# Designing a minibinder for FliW

The target is the flagellar assembly factor FliW from Verrucomicrobiota.

Target sequence: MKVAPDSQAEKQVWIKPMEFELPGGLIGLEDATRFELLINEEEEPFMWIRAVERHELGFVVIEPSAILNDYDVEIADDDAKGLEIQGADDAIVLNIVTLKDDDIESATVNLIGPIVLNRRTLKGKQVIAANYMKFSARHPLLAESAVATNS

Starting binder: QLKYEERDYDEDGKLGNPENAPRFKRERELLNKEVFALLDSDDSSQEKLEAIYEKYPFYASFILGPFRLLN

Predicted structure:
């Protein structure tokens, strides 16, 4: 006799949103503080965040490891303290992707303003990276140049 | 010497050119107010959202990026 787990877990339309809080909102959109992370495995590495109370308000996001080997973002001590982050293992980092007309070839990712979440508390903040001078707010997502440069 | 106006990422007045902090804060407050007024209306549209973003082009559009109304 085979004991099968719930075989419906792999349905492609199944999305299990993770709710998180940005008590300060996003830069310029401070009144939206409760968000959900929407993951469809068919759209990986792209994900969505959406304001829980304002479903019209959403952003495409990506984890930076999906596109960069050397995104060594540094979080200011005050931000890390306020988020209760003691090391990189405590953090989820999400970067906002901007698409024009759904065109992936013109897409950019904001590397200076990541959203940083504490993975245990699910509270976060959109921060300006302490080492922001190393990065671009409009990094081309699919640039033809060698984006795998290690330095 | 680095020119702060070329690097105006000063969320709380802690980084960048401090003379820009009131301007940056004002633009964020106006962007927030106008977007949520649009979302509270019965007459929201992507075109109206983009028009709001064009009023605040460097700090709000550059740092956050335009977003898309979902539905």
């Amino acid at each position: 006799m085979k004991v099968a787990p719930d075989s419906q877990a792999e349905k492609q339309v199944w999305i299990k949103p993770m709710e998180f809080e940005l008590p300060g909102g996003l830069i310029g959109l401070e009144d939206a503080t409760r968000f959900e992370l929407l993951i469809n495995e068919e759209e990986e590495p792209f994900m969505w965040i959406r304001a829980v109370e304002r479903h019209e308000l959403g952003f495409v996001v990506i984890e930076p490891s999906a596109i960069l080997n050397d995104y060594d973002v540094e979080i200011a001590d005050d931000d890390a303290k306020g988020l209760e982050i003691q090391g990189a293992d405590d953090a989820i980092v999400l970067n906002i992707v901007t698409l024009k007309d759904d065109d992936i070839e013109s897409a950019t990712v904001n590397l200076i303003g990541p959203i940083v979440l504490n993975r245990r508390t699910l509270k976060g903040k959109q921060v300006i990276a302490a080492n922001y001078m190393k990065f671009s707010a409009r990094h081309p997502l699919l640039a033809e140049s060698a984006v795998a440069t290690n330095s | 010497q680095l020119k702060y106006e070329e690097r105006d990422y000063d969320e709380d007045g802690k980084l960048g050119n401090p003379e820009n902090a009131p301007r940056f804060k004002r633009e964020r407050e106006l962007l927030n107010k106008e977007v949520f007024a649009l979302l509270d209306s019965d007459d929201s549209s992507q075109e109206k959202l983009e028009a709001i973003y064009e009023k605040y082009p460097f700090y709000a559009s550059f740092i956050l990026g335009p977003f898309r109304l979902l539905n």

Every structure and binding outcome here comes from computation, and none has been measured.

## The first helix and the tail

Is a mutant carrying R28Q, L39W and L64I expected to keep, gain or lose binding?

Prediction: Likely to lose a great deal against the starting design, our first incumbent. There, binder Arg28 lies against target Ile27 and Gly28, binder Leu39 against target Arg54, and binder Leu64 against target Leu26, Leu29 and Phe59. The mutant has no reliable placement, so no single edit can be blamed.

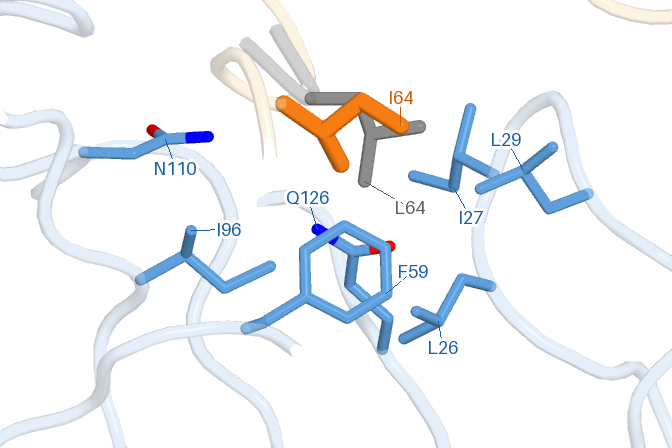
L64I near target Leu26, Leu29 and Phe59, with the old side chain gray, the new one orange and target residues blue. Dashes in these pictures mark polar contacts in a single prediction; the text counts only contacts that most of the models share.

What do Y53T, F62Y and L64M together do to predicted binding?

Prediction: They impair it. In the incumbent, binder Tyr53 grazes target Leu29 and binder Phe62 rests on target Arg138. Methionine keeps binder position 64 hydrophobic, but the mutant's position is too uncertain to explain the loss.

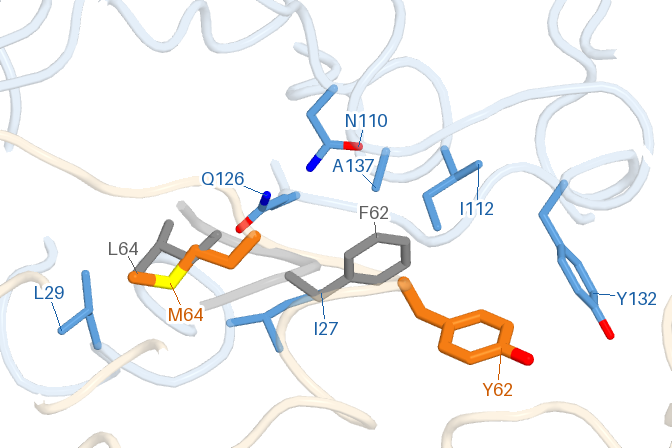
L64M and F62Y with target Leu29, Asn110, Ile112 and Tyr132.

Up, down or flat: predicted binding after E11V, D40Y and P66H?

Prediction: Far down. Binder Glu11 has no lasting target contact, but binder Asp40 forms a salt bridge with target Arg54, and binder Pro66 meets target Thr98. Tyrosine cannot supply that negative charge, a possible cost, though no dependable complex emerges to check.

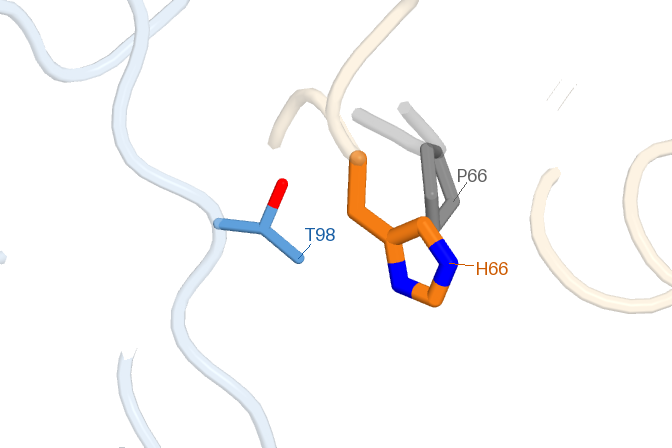
P66H beside target Thr98.

Should we expect L15E, R28K and P66I to keep, gain or lose binding?

Prediction: Likely to lose binding. The edits replace the binder side chains touching target Tyr132, the Ile27–Gly28 pair and Thr98, respectively. With the mutant's placement unresolved, the cause stays open.

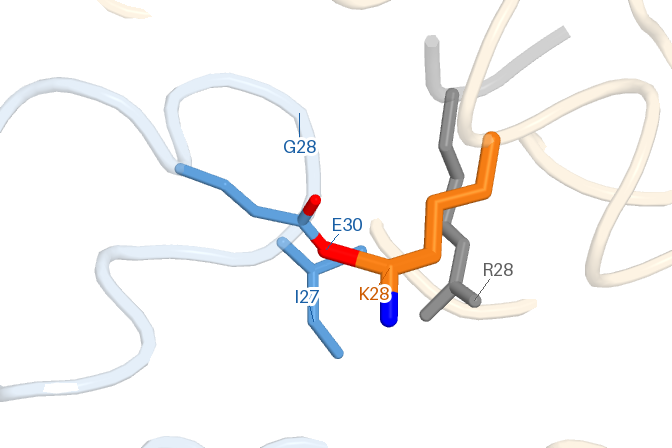
R28K with target Ile27, Gly28 and Glu30.

What does L64Q do to modelled binding?

Prediction: It enhances it, and this mutant becomes the incumbent. Binder position 64 leaves target Leu26, Leu29 and Phe59 to lie against Ala137 and Arg138, hydrogen bonding to the Ala137 backbone. Glutamine's amide can make bonds that leucine's side chain cannot, which plausibly explains the gain. Binder Arg28 also trades its contact with target Ile27 for a salt bridge to Glu30.

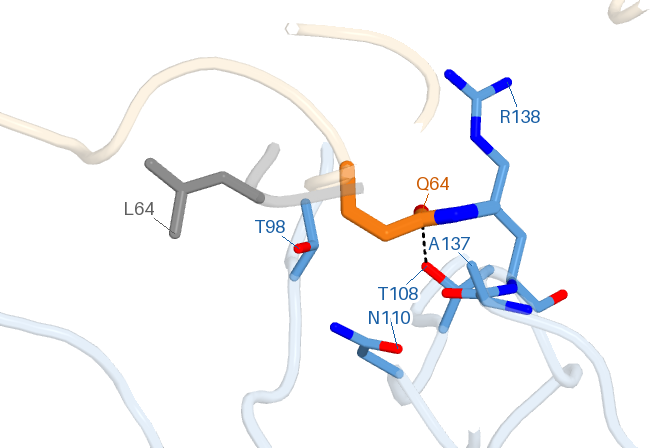
L64Q near target Asn110, Ala137 and Arg138, with the old binder laid onto the new pose.

Does R68Y send predicted binding up, down or nowhere?

Prediction: Down. Binder Arg68 only skims target Glu56 and Gly58. The tyrosine leans on target Trp48 and hydrogen bonds to the backbones of Gly58 and Leu99, while the binder shifts. These attractive local contacts do not explain the decline.

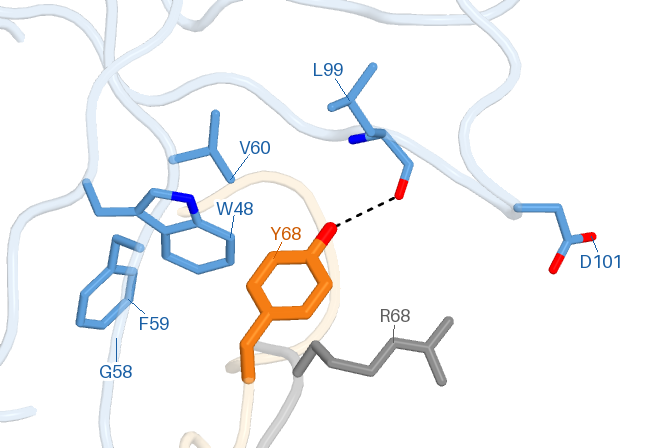
R68Y with target Trp48, Gly58 and Leu99.

## The early loop and the helices

With E6D, A21S and A60Y, is binding expected to hold, rise or fall?

Prediction: Likely to fall. Binder positions 6 and 21 make no stable target contact before or after. Binder Tyr60, unlike the alanine, lies against target Arg138 and forms a backbone hydrogen bond with it. The binder moves, bringing its Pro18 and Glu19 onto target Ile128 while its Asn32 loses packing against target Asp31. The contacts give no clear verdict on any one edit.

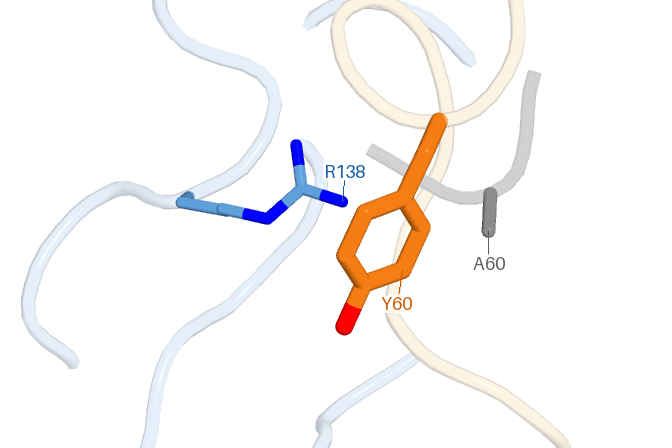
A60Y beside target Arg138.

How do L39M, D40E and L69G affect computed binding?

Prediction: They impair it severely. In the incumbent, binder Leu39 touches target Arg54 and Leu57, binder Asp40 pairs with that arginine, and binder Leu69 brushes target Glu56. Glutamate keeps the charge but changes its reach, and glycine may loosen the tail. These remain guesses, since the mutant cannot be placed reliably.

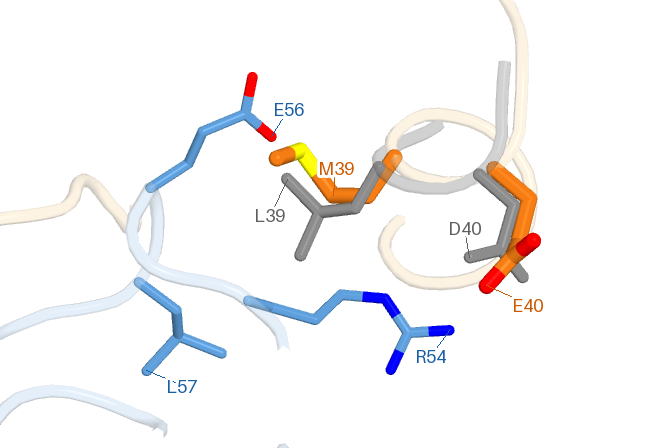
L39M and D40E near target Arg54, Glu56 and Leu57, with the mutant laid onto the earlier design's pose.

Up, down or flat: modelled binding after E6D, L15E and A60Y?

Prediction: Up, and all three edits carry forward in a new incumbent. Binder Asp6 still has no lasting contact, and Tyr60 again engages target Arg138. Binder Glu15 only grazes target Tyr132, where the leucine sat snugly, but binder Pro18 now meets that ring. Binder Glu19 and Phe24 reach target Ile128 and Ile27, respectively.

The earlier mutant with E6D and A60Y had A21S in place of L15E and fared worse. The difference could come from adding Glu15, keeping Ala21, or both.

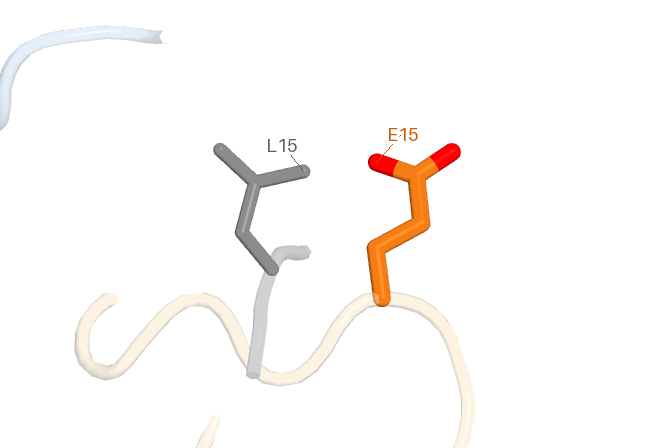
L15E, with the old binder laid onto the new pose and no target residue close enough to draw.

Are L39I, D43E and S61Q expected to keep, gain or lose binding?

Prediction: Likely to lose heavily. Binder Ile39 sits more firmly against target Arg54 and Glu56 than the leucine did. Binder position 43 stays out of contact, and position 61 still only brushes target Ala137 and Arg138. Elsewhere, the binder's early loop (Gly16, Pro18 and Glu19) loses its contacts with target Tyr132 and Ile128.

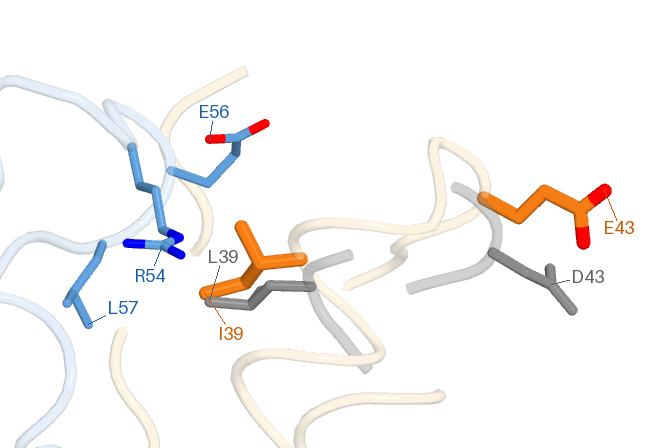
L39I and D43E with target Arg54, Glu56 and Leu57.

What do Y4R, L31I and P66D do to predicted binding?

Prediction: They impair it greatly. Binder position 4 has no stable contact either way, binder Ile31 still covers target Gly28, and binder Asp66 meets target Thr98 where proline skimmed Phe59. However, binder Gln64 loses target Phe59 and Ile96, and binder Ile63 loses its backbone bond to target Arg138. Removing the rigid proline may unsettle the tail, but that edit is not tested alone.

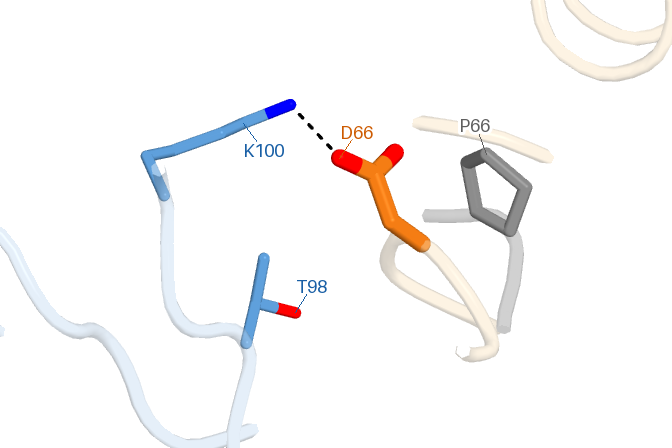
P66D near target Thr98 and Lys100.

Which way does computed binding move after S61Q?

Prediction: Far down. Binder Ser61 lightly touches target Ala137 and Arg138, whereas the glutamine keeps no steady contact. The binder shifts, and its early loop again loses contacts with target Tyr132 and Ile128. A small side chain may fit better here, and this edit could account for the earlier loss alongside L39I and D43E.

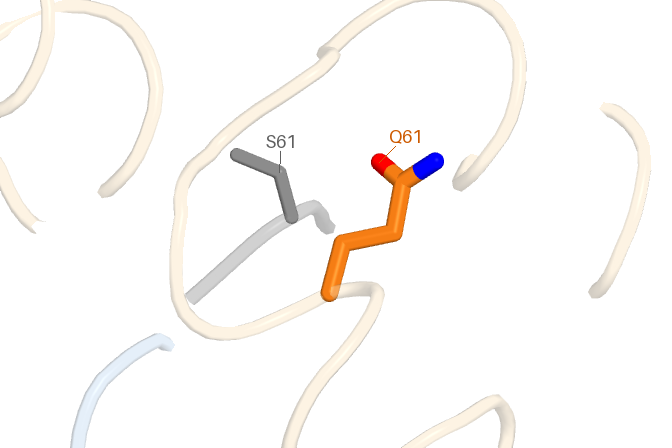
S61Q, with the old binder laid onto the new pose and no target residue near enough to show.

## Around the target's Gly28, Phe59 and Arg138

Is the N32S mutant expected to keep, gain or lose binding?

Prediction: Likely to lose a great deal. Binder Asn32 nestles against the target loop from Gly28 to Asp31, hydrogen bonding to the backbones of Gly28, Glu30 and Asp31 and to the Asp31 side chain. Serine only grazes this loop. It is polar too, but probably too short to maintain the network.

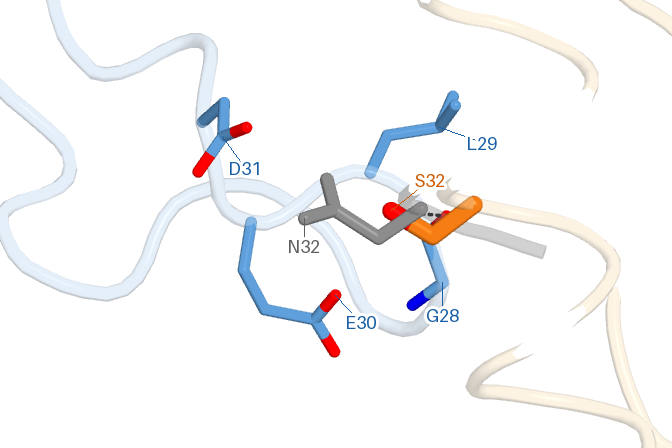
N32S with target Gly28, Leu29, Glu30 and Asp31.

What does Q64A do to modelled binding?

Prediction: It impairs it sharply. In the current incumbent, binder Gln64 has a different seat than at first, lying against target Phe59 and Ile96 and hydrogen bonding to Asn110 and Gln126. Alanine keeps only faint contacts. Together with glutamine's advantage over leucine, this suggests that the site rewards both reach and a polar tip.

As with S61Q and N32S, the binder's early loop also loses contacts, so that change is not specific to one position.

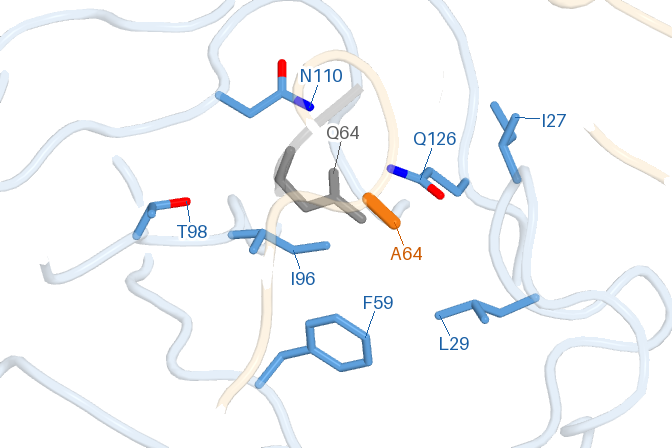
Q64A among target Phe59, Ile96, Asn110 and Gln126.

Up, down or flat: predicted binding after L39I, Y59V and G65D?

Prediction: Up, and the incumbent takes on all three edits. Binder Gly65 made only glancing contacts, while Asp65 rests on target Thr98 and forms salt bridges with Lys100 and Arg138. Binder Ile39 stays peripheral, and Val59 gives up the tyrosine's packing against target Ile27 and Gly28 and its bond to the Ile27 backbone. An acid between positive charges is an appealing explanation, though no mutant isolates it.

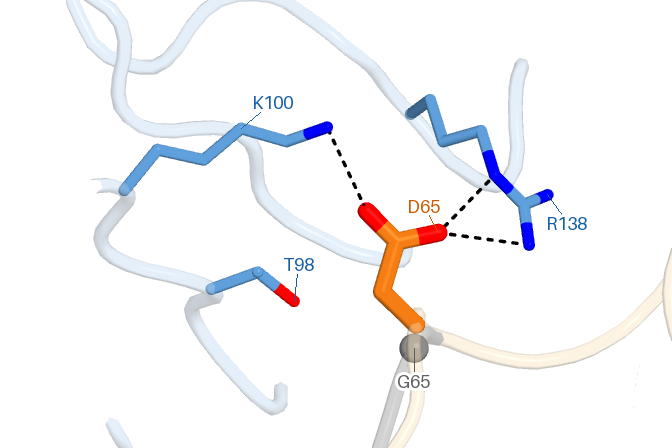
G65D with target Thr98, Lys100 and Arg138.

Would L31A be expected to keep, gain or lose binding?

Prediction: Likely to lose much of it. Binder Leu31 covers target Gly28, which alanine scarcely reaches. The binder shifts and loses contacts with target Glu30, Tyr132 and Arg138. Glycine has no side chain, so the binder probably has to supply the bulk that fills this space.

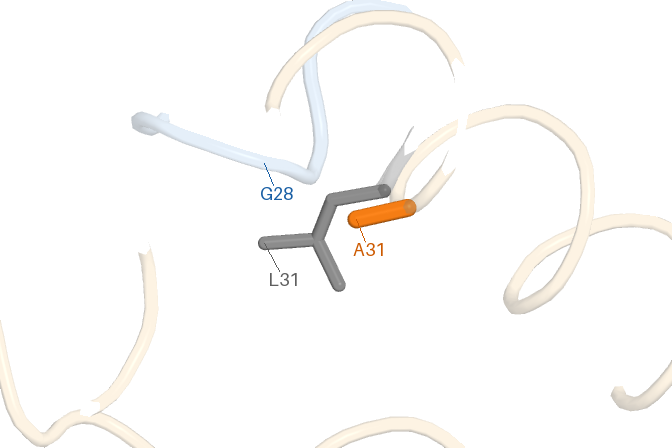
L31A beside target Gly28.

How do P18V, L31Q and F36S change computed binding?

Prediction: They impair it greatly. In the incumbent, binder Pro18 meets target Ile128 and Tyr132, binder Leu31 covers target Gly28, and binder Phe36 lies among target Leu29, Asp31, Ala32, Arg54 and Leu57. Losing hydrophobic surface at positions 31 and 36 is a plausible cause, but no trustworthy complex is available to separate the edits.

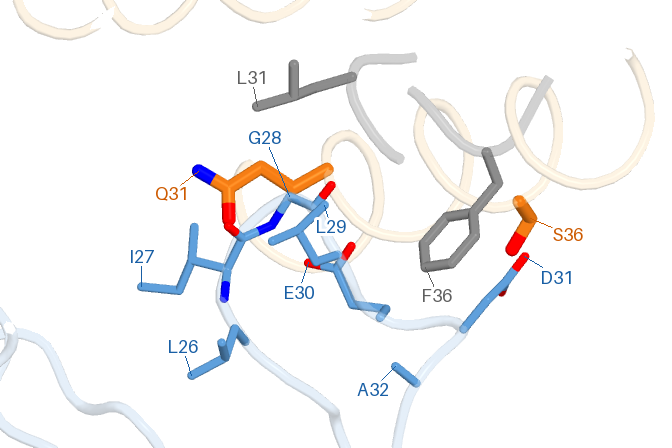
F36S and L31Q near target Gly28, Leu29, Asp31 and Ala32, with the mutant laid onto the earlier design's pose.

Does L31R move predicted binding up, down or not at all?

Prediction: Far down, with no reliable placement. Arginine has ample bulk, but it puts a charge where binder Leu31 covered target Gly28. With the alanine result, this suggests a need for both size and nonpolar character. Isoleucine and glutamine also appear here only in losing mutants, though alongside other edits.

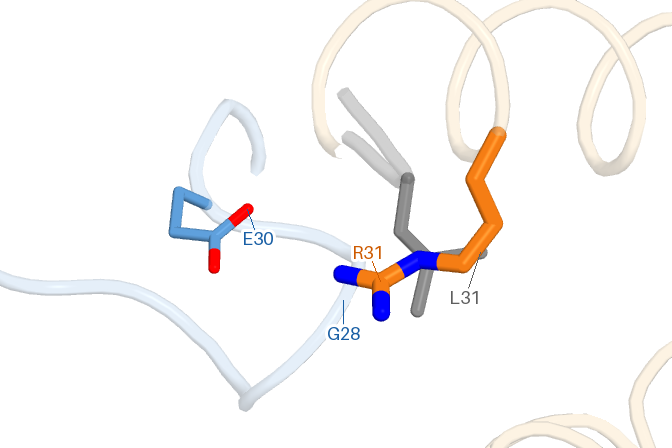
L31R near target Gly28 and Glu30.

## What FliW asks of a binder

The best design carries E6D, L15E, L39I, Y59V, A60Y, L64Q and G65D. Its predicted binding is far better than the starting design's, and its interface is modelled with confidence.

Final binder: QLKYEDRDYDEDGKEGNPENAPRFKRERELLNKEVFALIDSDDSSQEKLEAIYEKYPFVYSFIQDPFRLLN

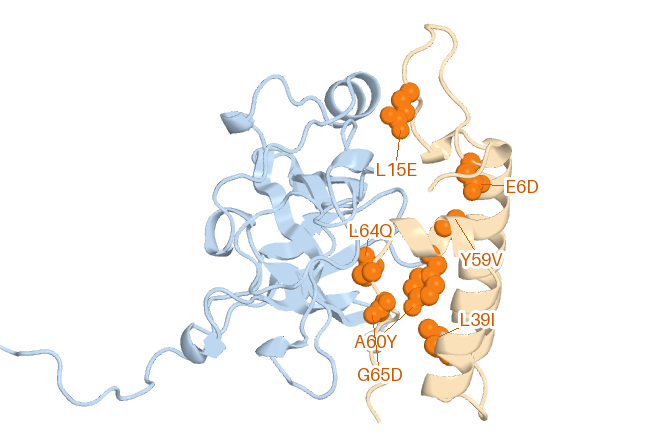
The whole final complex, with the target pale blue, the binder pale orange and side chains that differ from the start as orange spheres.

The predictions favor a binder helix fitted against the target loop from Ile27 to Asp31. Binder Leu31 supplies nonpolar bulk over target Gly28, and binder Asn32 supplies an amide that reaches the loop's backbone. In the binder's tail, they favor Gln64, long enough to touch target Phe59 and Ile96 and polar enough to bond with Asn110 and Gln126. Each of these is supported by single edits, as is the small Ser61.

Other features are favored less directly. Binder Val35, Phe36 and Phe67 provide hydrophobic cover for target Leu29, while binder Pro18, Phe24 and Phe62 gather around target Ile128. Binder Tyr60 lies along target Arg138. Charges are matched by binder Asp40 with target Arg54, binder Asp65 with target Lys100 and Arg138, and binder Arg28 with target Glu30.

The predictions argue against shrinking binder positions 31, 32 or 64, and against arginine at 31, glutamine at 61 or tyrosine at 68. They favor contacts that hold together across the whole interface, since a side chain can gain neighbors while the design as a whole gets worse.